# A minibinder against a Cellvibrionaceae MarR-type protein, mutation by mutation

The surface our binder covered was mostly helical. It offered several arginines, a few acidic groups, a tyrosine, and two leucines near the end of the chain. It belonged to an HTH marR-type domain-containing protein from Cellvibrionaceae.

The target sequence: MKLKNRIELDSYFPYLLRAISAYIGRGTASTTVRTHGIGMREWRILALMGDRGAVTGKAISIDSGMDKGSVSRALKYLDEHGLICQCATGDWRSKPYDLSAEGARVYEELAASKRARADLLWSNLTKSERRQLISLLQKLKRNVNAVLSDLEQ

Our starting point, an 88-residue minibinder: SERIREVKRQLDEAEDRYNAQGDAALAVYRRRKREIERSGLGEAEQKEAKAENSLELQRAWDVLEDEYGEERWALLGQLYYAKKAAAS

Modelled complex:
């Protein structure tokens, strides 16, 4: 029987993104968890701090797509392990978190391998294709965030 | 509409349950960490026990996130159609 309204998976972006994300996630968390106590949630937060400096829990949730509860728990976990601190100076309404000295050291240990893995995964793309892919993904990310926020309002 | 309010209430309840479960998993992790540190085990044995404790926490959070994600998406779908119906 021929299906009506079949979804062609090769051009269905949610399927493609999930498949790629699954490959990225396989085999990475166990070693880092065993050596540093850092799972994917913790790494996303440390990576964001390494890129942006001091950030609030709300900013983390918005930028990373992590739910507020998961961010809150991961921040508590990272703080208890001495990897982050509310060490920013200045006058703050909501005091941000930043990498501690130990957090920065751990970040640098992990960042090279994370970058190398990402480079391998898109090694078949030209520089121009990489720039276009990033542009399109950022555009999509902005729309998805807006649509979901409006729906929940 | 009453349907929109009901679905939003269900979303809030799902989130509360998820957060309570996530916090409970973290509390278990904290208790086990204290037990390991008070155990009298040598440094290498404590390091291995702490690594396993961390892996168990990550697995527990992974399960909770998957279950909550499925429930949340189902409820967001219901919300979409409830809003669509109220707008017509």
């Amino acid at each position: 029987m021929k299906l009506k309204n079949r979804i062609e998976l090769d051009s269905y972006f949610p399927y493609l993104l999930r498949a790629i994300s699954a490959y990225i996630g396989r085999g990475t968390a166990s070693t880092t968890v065993r050596t540093h106590g850092i799972g994917m949630r913790e790494w996303r937060i440390l990576a964001l701090m390494g890129d942006r400096g001091a950030v609030t829990g709300k900013a983390i949730s918005i930028d990373s797509g992590m739910d507020k509860g998961s961010v809150s728990r991961a921040l508590k976990y990272l703080d208890e392990h001495g990897l982050i601190c509310q060490c920013a100076t200045g006058d703050w309404r909501s005091k941000p978190y930043d990498l501690s000295a130990e957090g920065a050291r751990v970040y640098e240990e992990l960042a090279a391998s994370k970058r190398a893995r990402a480079d391998l995964l898109w090694s078949n793309l030209t520089k121009s294709e990489r720039r276009q892919l990033i542009s399109l993904l950022q555009k999509l990310k902005r729309n998805v965030n807006a649509v979901l926020s409006d729906l929940e309002q | 509409s009453e349907r929109i309010r009901e679905v939003k209430r269900q979303l809030d309840e799902a989130e509360d349950r998820y957060n309570a479960q996530g916090d409970a998993a973290l509390a278990v992790y904290r208790r086990r960490k204290r037990e390991i540190e008070r155990s009298g085990l040598g440094e290498a044995e404590q390091k291995e026990a702490k690594a396993e404790n961390s892996l168990e926490l990550q697995r527990a959070w992974d399960v909770l996130e998957d279950e909550y994600g499925e429930e949340r998406w189902a409820l967001l779908g219901q919300l979409y159609y409830a809003k669509k119906a109220a707008a017509s």

All structures and binding effects here were computed, not measured at the bench.

The binder met this surface with its first and second helices. Each candidate was made from the best design so far, the parent sequence, and compared with it.

## Candidate 1: A51G/K83A

In the presence of A51G/K83A, predicted binding was diminished. Both positions lay on helix 2. A51 had rested against target R34, which glycine hardly reached, and the salt bridge from binder E48 to that arginine also went. K83 had hydrogen-bonded to the backbone of target L151 and Q153, whereas alanine held no lasting contact. Either truncation could have been responsible, and neither was kept.

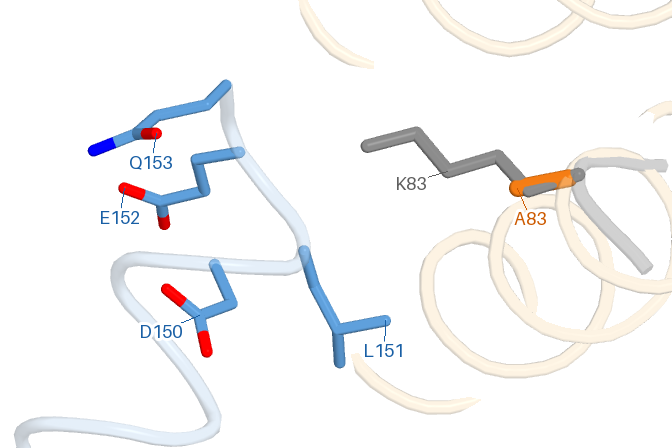
K83A beside target D150, L151, E152 and Q153, with the old side chain in gray, the new one in orange and target residues in blue. Dashes in these pictures mark polar contacts in a single prediction; the text follows the consensus of the predictions, so the two can differ.

## Candidate 2: E48L/A51E

With E48L/A51E, the binder was predicted to bind less tightly. Leucine at 48 could not replace the salt bridge to target R34 and found no stable partner. The new glutamate, about a turn along helix 2, only grazed target V33 and R34, so moving the negative charge did not recover the ion pair. The starting design remained the parent sequence.

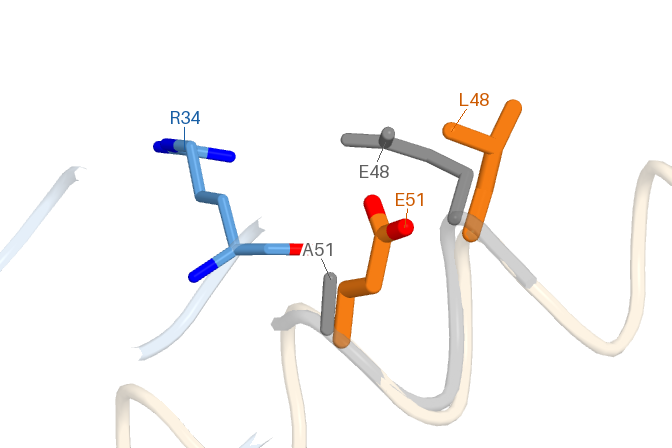
E48L and A51E with target R34.

## Candidate 3: G22W

Modeling suggested that, upon G22W, the binder lost a great deal of affinity. G22, on helix 1, had only brushed target R73. The mutant could not be placed reliably on the target, so we had no new contacts to read. Perhaps an indole ring needed more room than this site offered. The mutation was dropped.

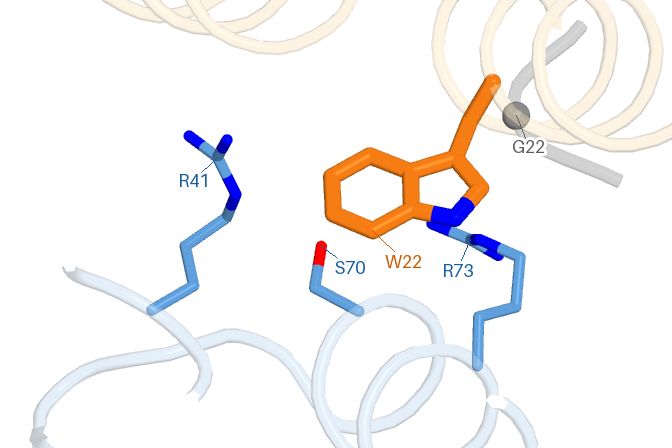
G22W with target R41, S70 and R73.

## Candidate 4: D62E/L79R

Against the target, the D62E/L79R variant was predicted to perform far worse than the parent sequence. On helix 2, D62 had formed a salt bridge with target R41, and L79 had skimmed target L151 and E152. One mutation lengthened an acid and the other put a charge beside a leucine, but without a trustworthy model of the complex, the cause stayed open. Both were discarded.

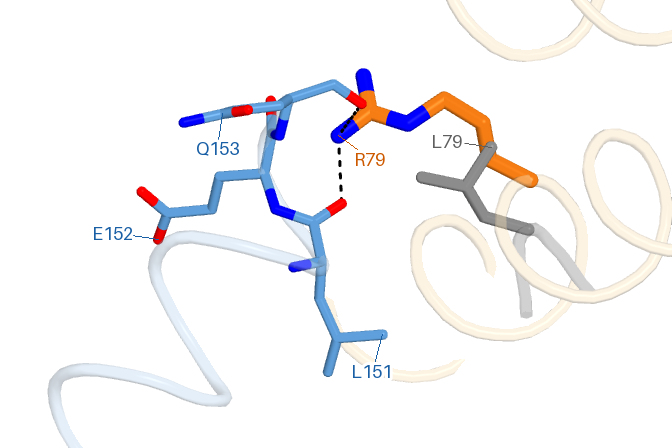
L79R with target L151, E152 and Q153.

## Candidate 5: L26F

In the presence of L26F, computed binding was enhanced. Leucine on helix 1 had leaned on target K76. Phenylalanine kept that contact and also reached target Y77, and its broad ring plausibly suited both the lysine's hydrocarbon stem and the aromatic neighbor. Binder Q58 slipped off target V33, apparently at a tolerable cost. L26F entered the parent sequence.

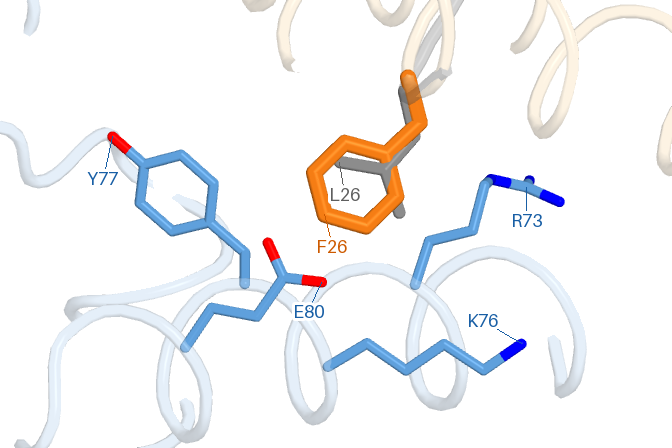
L26F among target R73, K76, Y77 and E80.

## Candidate 6: G22W

With G22W, now alongside F26, the binder was expected to bind far less tightly. This time we could see the tryptophan lying against target R73 and K76, and binder D23 gained a salt bridge to that lysine. But binder Y18 lost its hydrogen bonds to target D67 and R73, along with its packing on the aspartate. The ring seemed to make contacts by disturbing a neighbor, and G22 stayed.

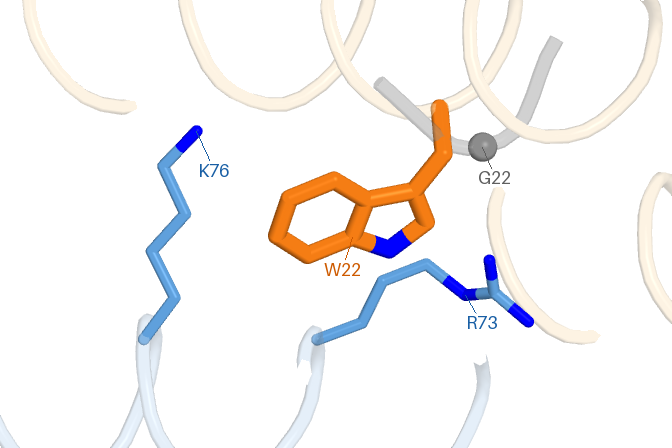
G22W with target R73 and K76.

## Candidate 7: Y18W/E65T

Modeling suggested that Y18W/E65T cost the binder much of its affinity. On helix 1, tryptophan lay over target D67, G69 and S70, but lacked the tyrosine's hydrogen bonds to target D67 and R73. On helix 2, short, neutral threonine offered target R41 a hydrogen bond where glutamate had supplied packing and a salt bridge, and the bond to target S70 vanished. Either set of losses could have mattered, and the pair was rejected.

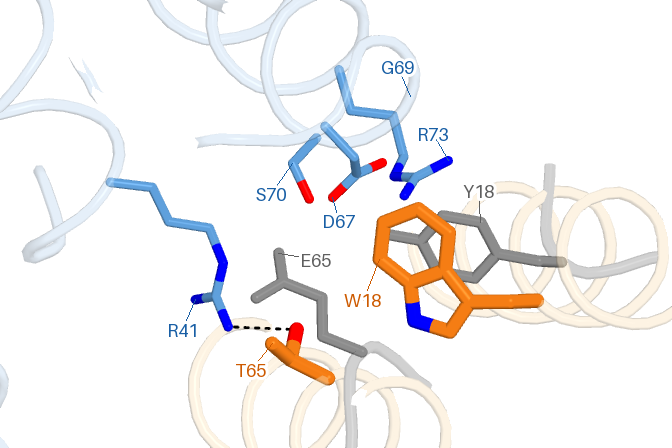
Y18W and E65T with target R41, D67, G69, S70 and R73.

## Candidate 8: A51V/Q58H

The A51V/Q58H variant performed better than the parent sequence in the predictions. On helix 2, valine settled against target R34, which alanine by now only grazed. Histidine kept glutamine's hydrogen bond to target E42, gave up a side-chain bond to target R41, and traded packing on target G39 for target V33 and Y77. Its polar ring seemed suited to that mixed patch, although we could not separate the two contributions. Both mutations were carried forward.

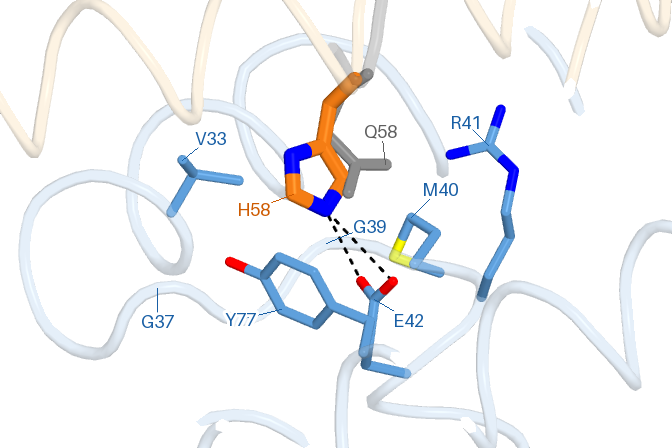
Q58H with target V33, G39, R41, E42 and Y77.

## Candidate 9: L55N/L79Y

In the presence of L55N/L79Y, modeled binding was weaker. L55, on helix 2, had nestled against target S30, V33 and R34, whereas polar asparagine scarcely met the valine. Tyrosine at 79 did pack against target L151, but binder K8 and K83 lost hydrogen bonds to the nearby target backbone. Losing the leucine's nonpolar cover was a plausible cause, though not an isolated one. Neither mutation was retained.

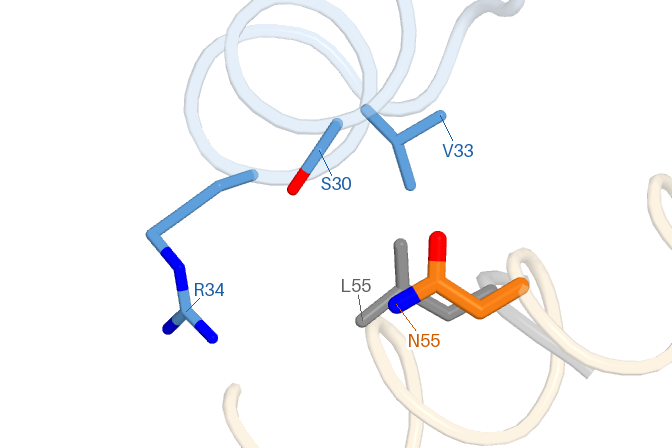
L55N with target S30, V33 and R34.

## Candidate 10: D12A

With D12A, the binder was predicted to bind about as tightly as before. Neither aspartate nor alanine at this helix 1 position made a persistent contact with the target, so removing the charge presumably changed little at the interface. The parent sequence kept D12.

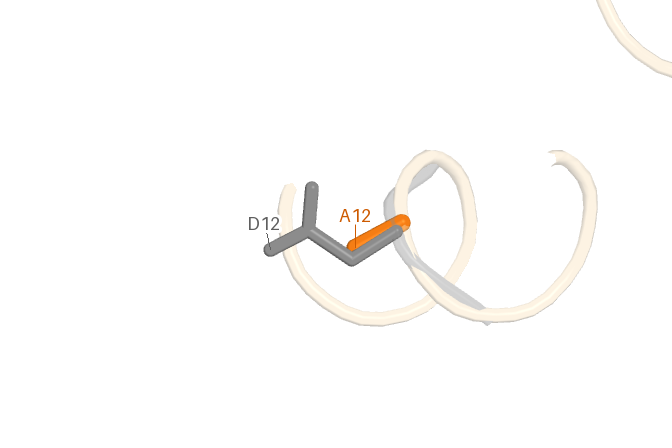
D12A, with no target residue near enough to be drawn.

## Candidate 11: V51W

Modeling suggested that, upon V51W, the binder lost affinity. Valine had packed against target R34, and tryptophan reached target V33 as well. However, binder L55, one turn along helix 2, lost its own contact with the arginine. We could infer that the large ring competed with its neighbor for the same patch. Valine stayed.

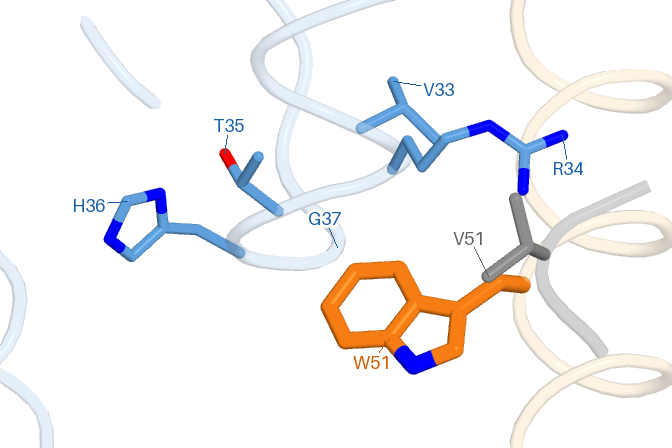
V51W beside the target stretch from V33 to G37.

## Candidate 12: V51E/S54Y

Against the target, the V51E/S54Y variant was computed to perform far worse than the parent sequence. On helix 2, S54 had simply hydrogen-bonded to target Y77. Tyrosine spread across target V33, I38, E42 and Y77, with hydrogen bonds to target E42 and the G39 backbone, while binder E51 lay against target V33 and R34. Meanwhile, binder L55 lost its packing on target S30, V33 and R34. Displacing that leucine may have outweighed everything gained, and the pair was set aside.

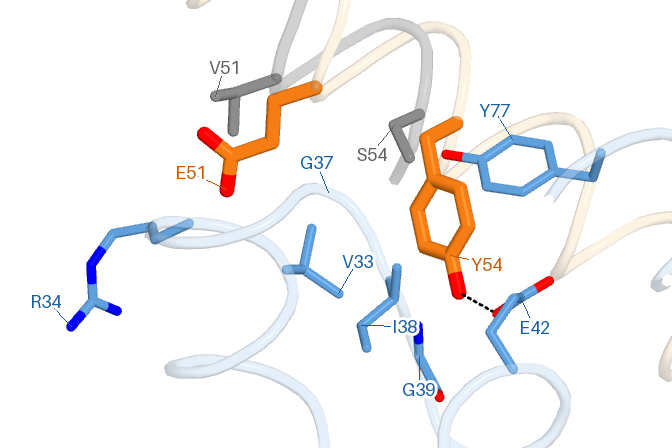
V51E and S54Y with target V33, R34, I38, G39, E42 and Y77.

## Candidate 13: G22A/R30H

In the presence of G22A/R30H, predicted binding was stronger. On helix 1, alanine's methyl group rested on target R73, which glycine had hardly met, and binder F26 now reached that arginine too. Histidine replaced the salt bridge to target E80 with a hydrogen bond and packing. Binder Y18 shifted from target D67 to target S70 while keeping its bond to target R73. A methyl may have fitted where an indole had not, but histidine could equally have contributed. Both joined the parent sequence.

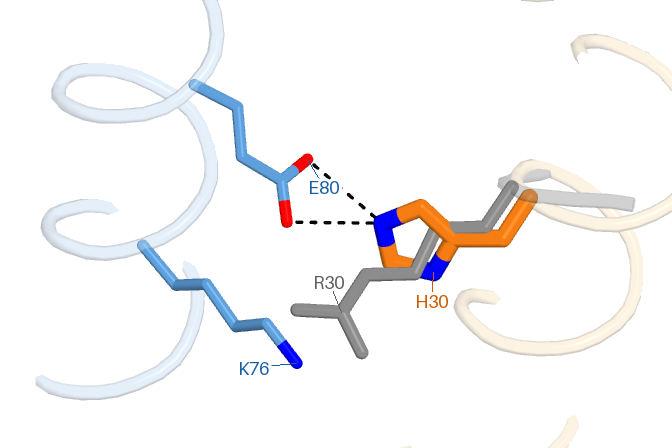
R30H with target K76 and E80.

## Candidate 14: A22Y/K83W

With A22Y/K83W, the binder was expected to bind less tightly. Tyrosine packed against target R73 as alanine had, but binder Y18 lost its hydrogen bond to target S70. Far along helix 2, tryptophan kept the lysine's packing on target L151 without its bonds to the backbone of target L151 and Q153. Crowding at 22 and lost hydrogen bonding at 83 were both plausible costs. The parent sequence was unchanged.

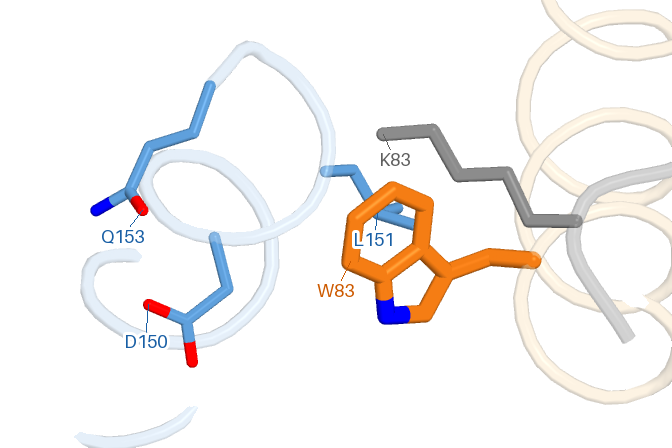
K83W with target D150, L151 and Q153.

## Candidate 15: F26Y/H58Q

Modeling suggested that affinity fell upon F26Y/H58Q. Tyrosine preserved the ring's contacts with target R73, K76 and Y77, and added hydrogen bonds to target E80 and the Y77 backbone. Glutamine regained its side-chain bond to target R41 but surrendered histidine's packing on target V33, E42 and Y77. The extra hydrogen bonds may not have repaid the lost packing, or the cost of taking a hydroxyl out of water. F26 and H58 remained.

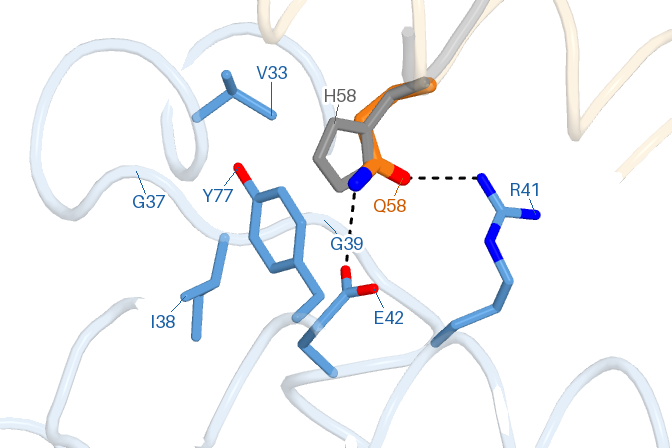
H58Q with target V33, G39, R41, E42 and Y77.

## Candidate 16: R72Y/L76Q

The R72Y/L76Q variant was predicted to fare worse than the parent sequence. On helix 2, tyrosine reduced a salt bridge with target E152 to a hydrogen bond. Glutamine only brushed target L151 and E152, where leucine had sat closely, and binder L79 also came away from target L151. Charge pairing and nonpolar contact were lost together, so either could have explained the result. Neither mutation was kept.

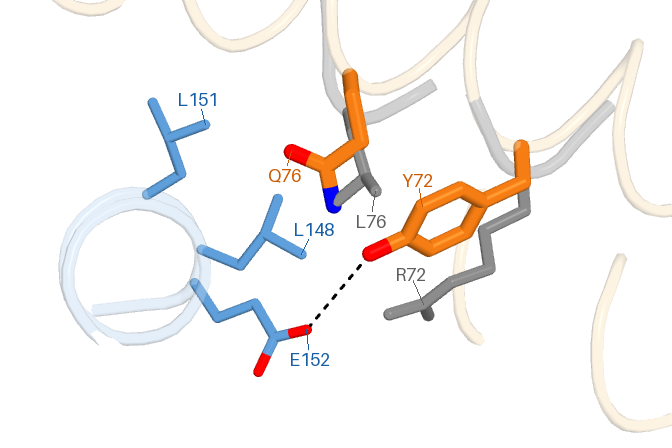
R72Y and L76Q with target L148, L151 and E152.

## Candidate 17: W61L

In the presence of W61L, computed binding was diminished. The tryptophan on helix 2 had spanned target R41 and R73, while leucine reached only the first. On helix 1, F26 also lost its packing on target K76, and Y29 its hydrogen bond to target H81. Aromatic faces often pair well with arginines, and this one may have helped seat both helices. W61 was retained.

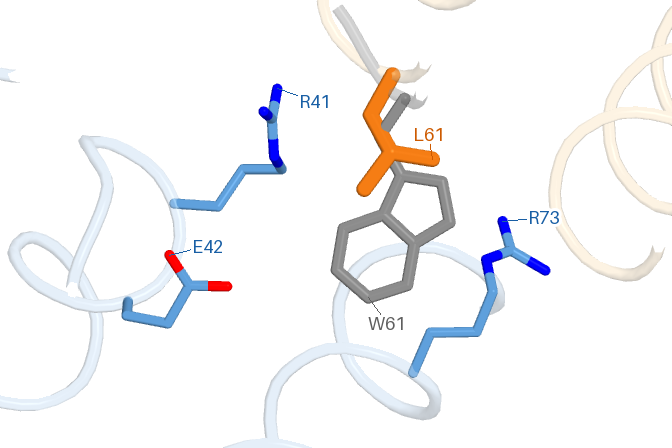
W61L with target R41, E42 and R73.

## The final design: G22A/L26F/R30H/A51V/Q58H

The best design overall was candidate 13, which carried these five mutations. It was predicted to bind far better than the starting design, and its interface was modeled with confidence.

Its sequence: SERIREVKRQLDEAEDRYNAQADAAFAVYHRRKREIERSGLGEAEQKEAKVENSLELHRAWDVLEDEYGEERWALLGQLYYAKKAAAS

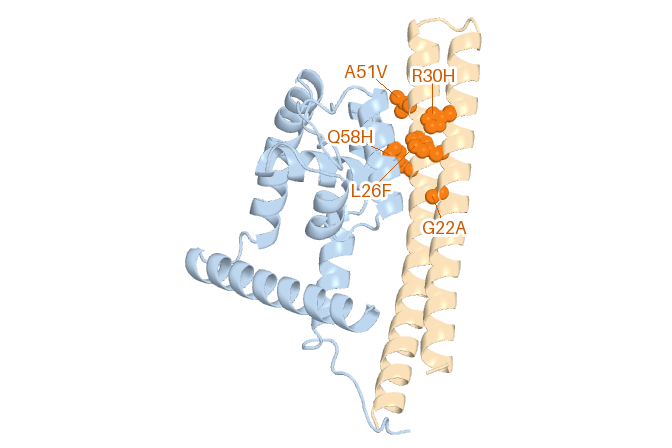
The whole final complex, with the target in pale blue, the binder in pale orange and the side chains that differ from the start as orange spheres.

## What the predictions favored

So what did this target want? At the center, the predictions favored rings: F26 against target R73, K76 and Y77, and W61 between target R41 and R73, each supported by a single mutation. They also favored compact A22 and V51, with H30 at target E80 and H58 among target V33, E42 and Y77, although those four arrived in pairs.

Paired mutations further suggested keeping nonpolar L55 on target V33 and R34, and L76 on target L151. The preferred designs matched charges, with binder D62 and E65 facing target R41 and binder R72 facing target E152. They also kept hydrogen bonds from binder Y18 to target R73, and from binder K83 to the backbone at the target's end.

The predictions disfavored large aromatics at binder positions 22 and 51, and possibly 54, as well as candidates that made L55 or L76 polar. Added size tended to help when it extended existing packing, and to hurt when it dislodged a neighbor such as binder Y18 or L55.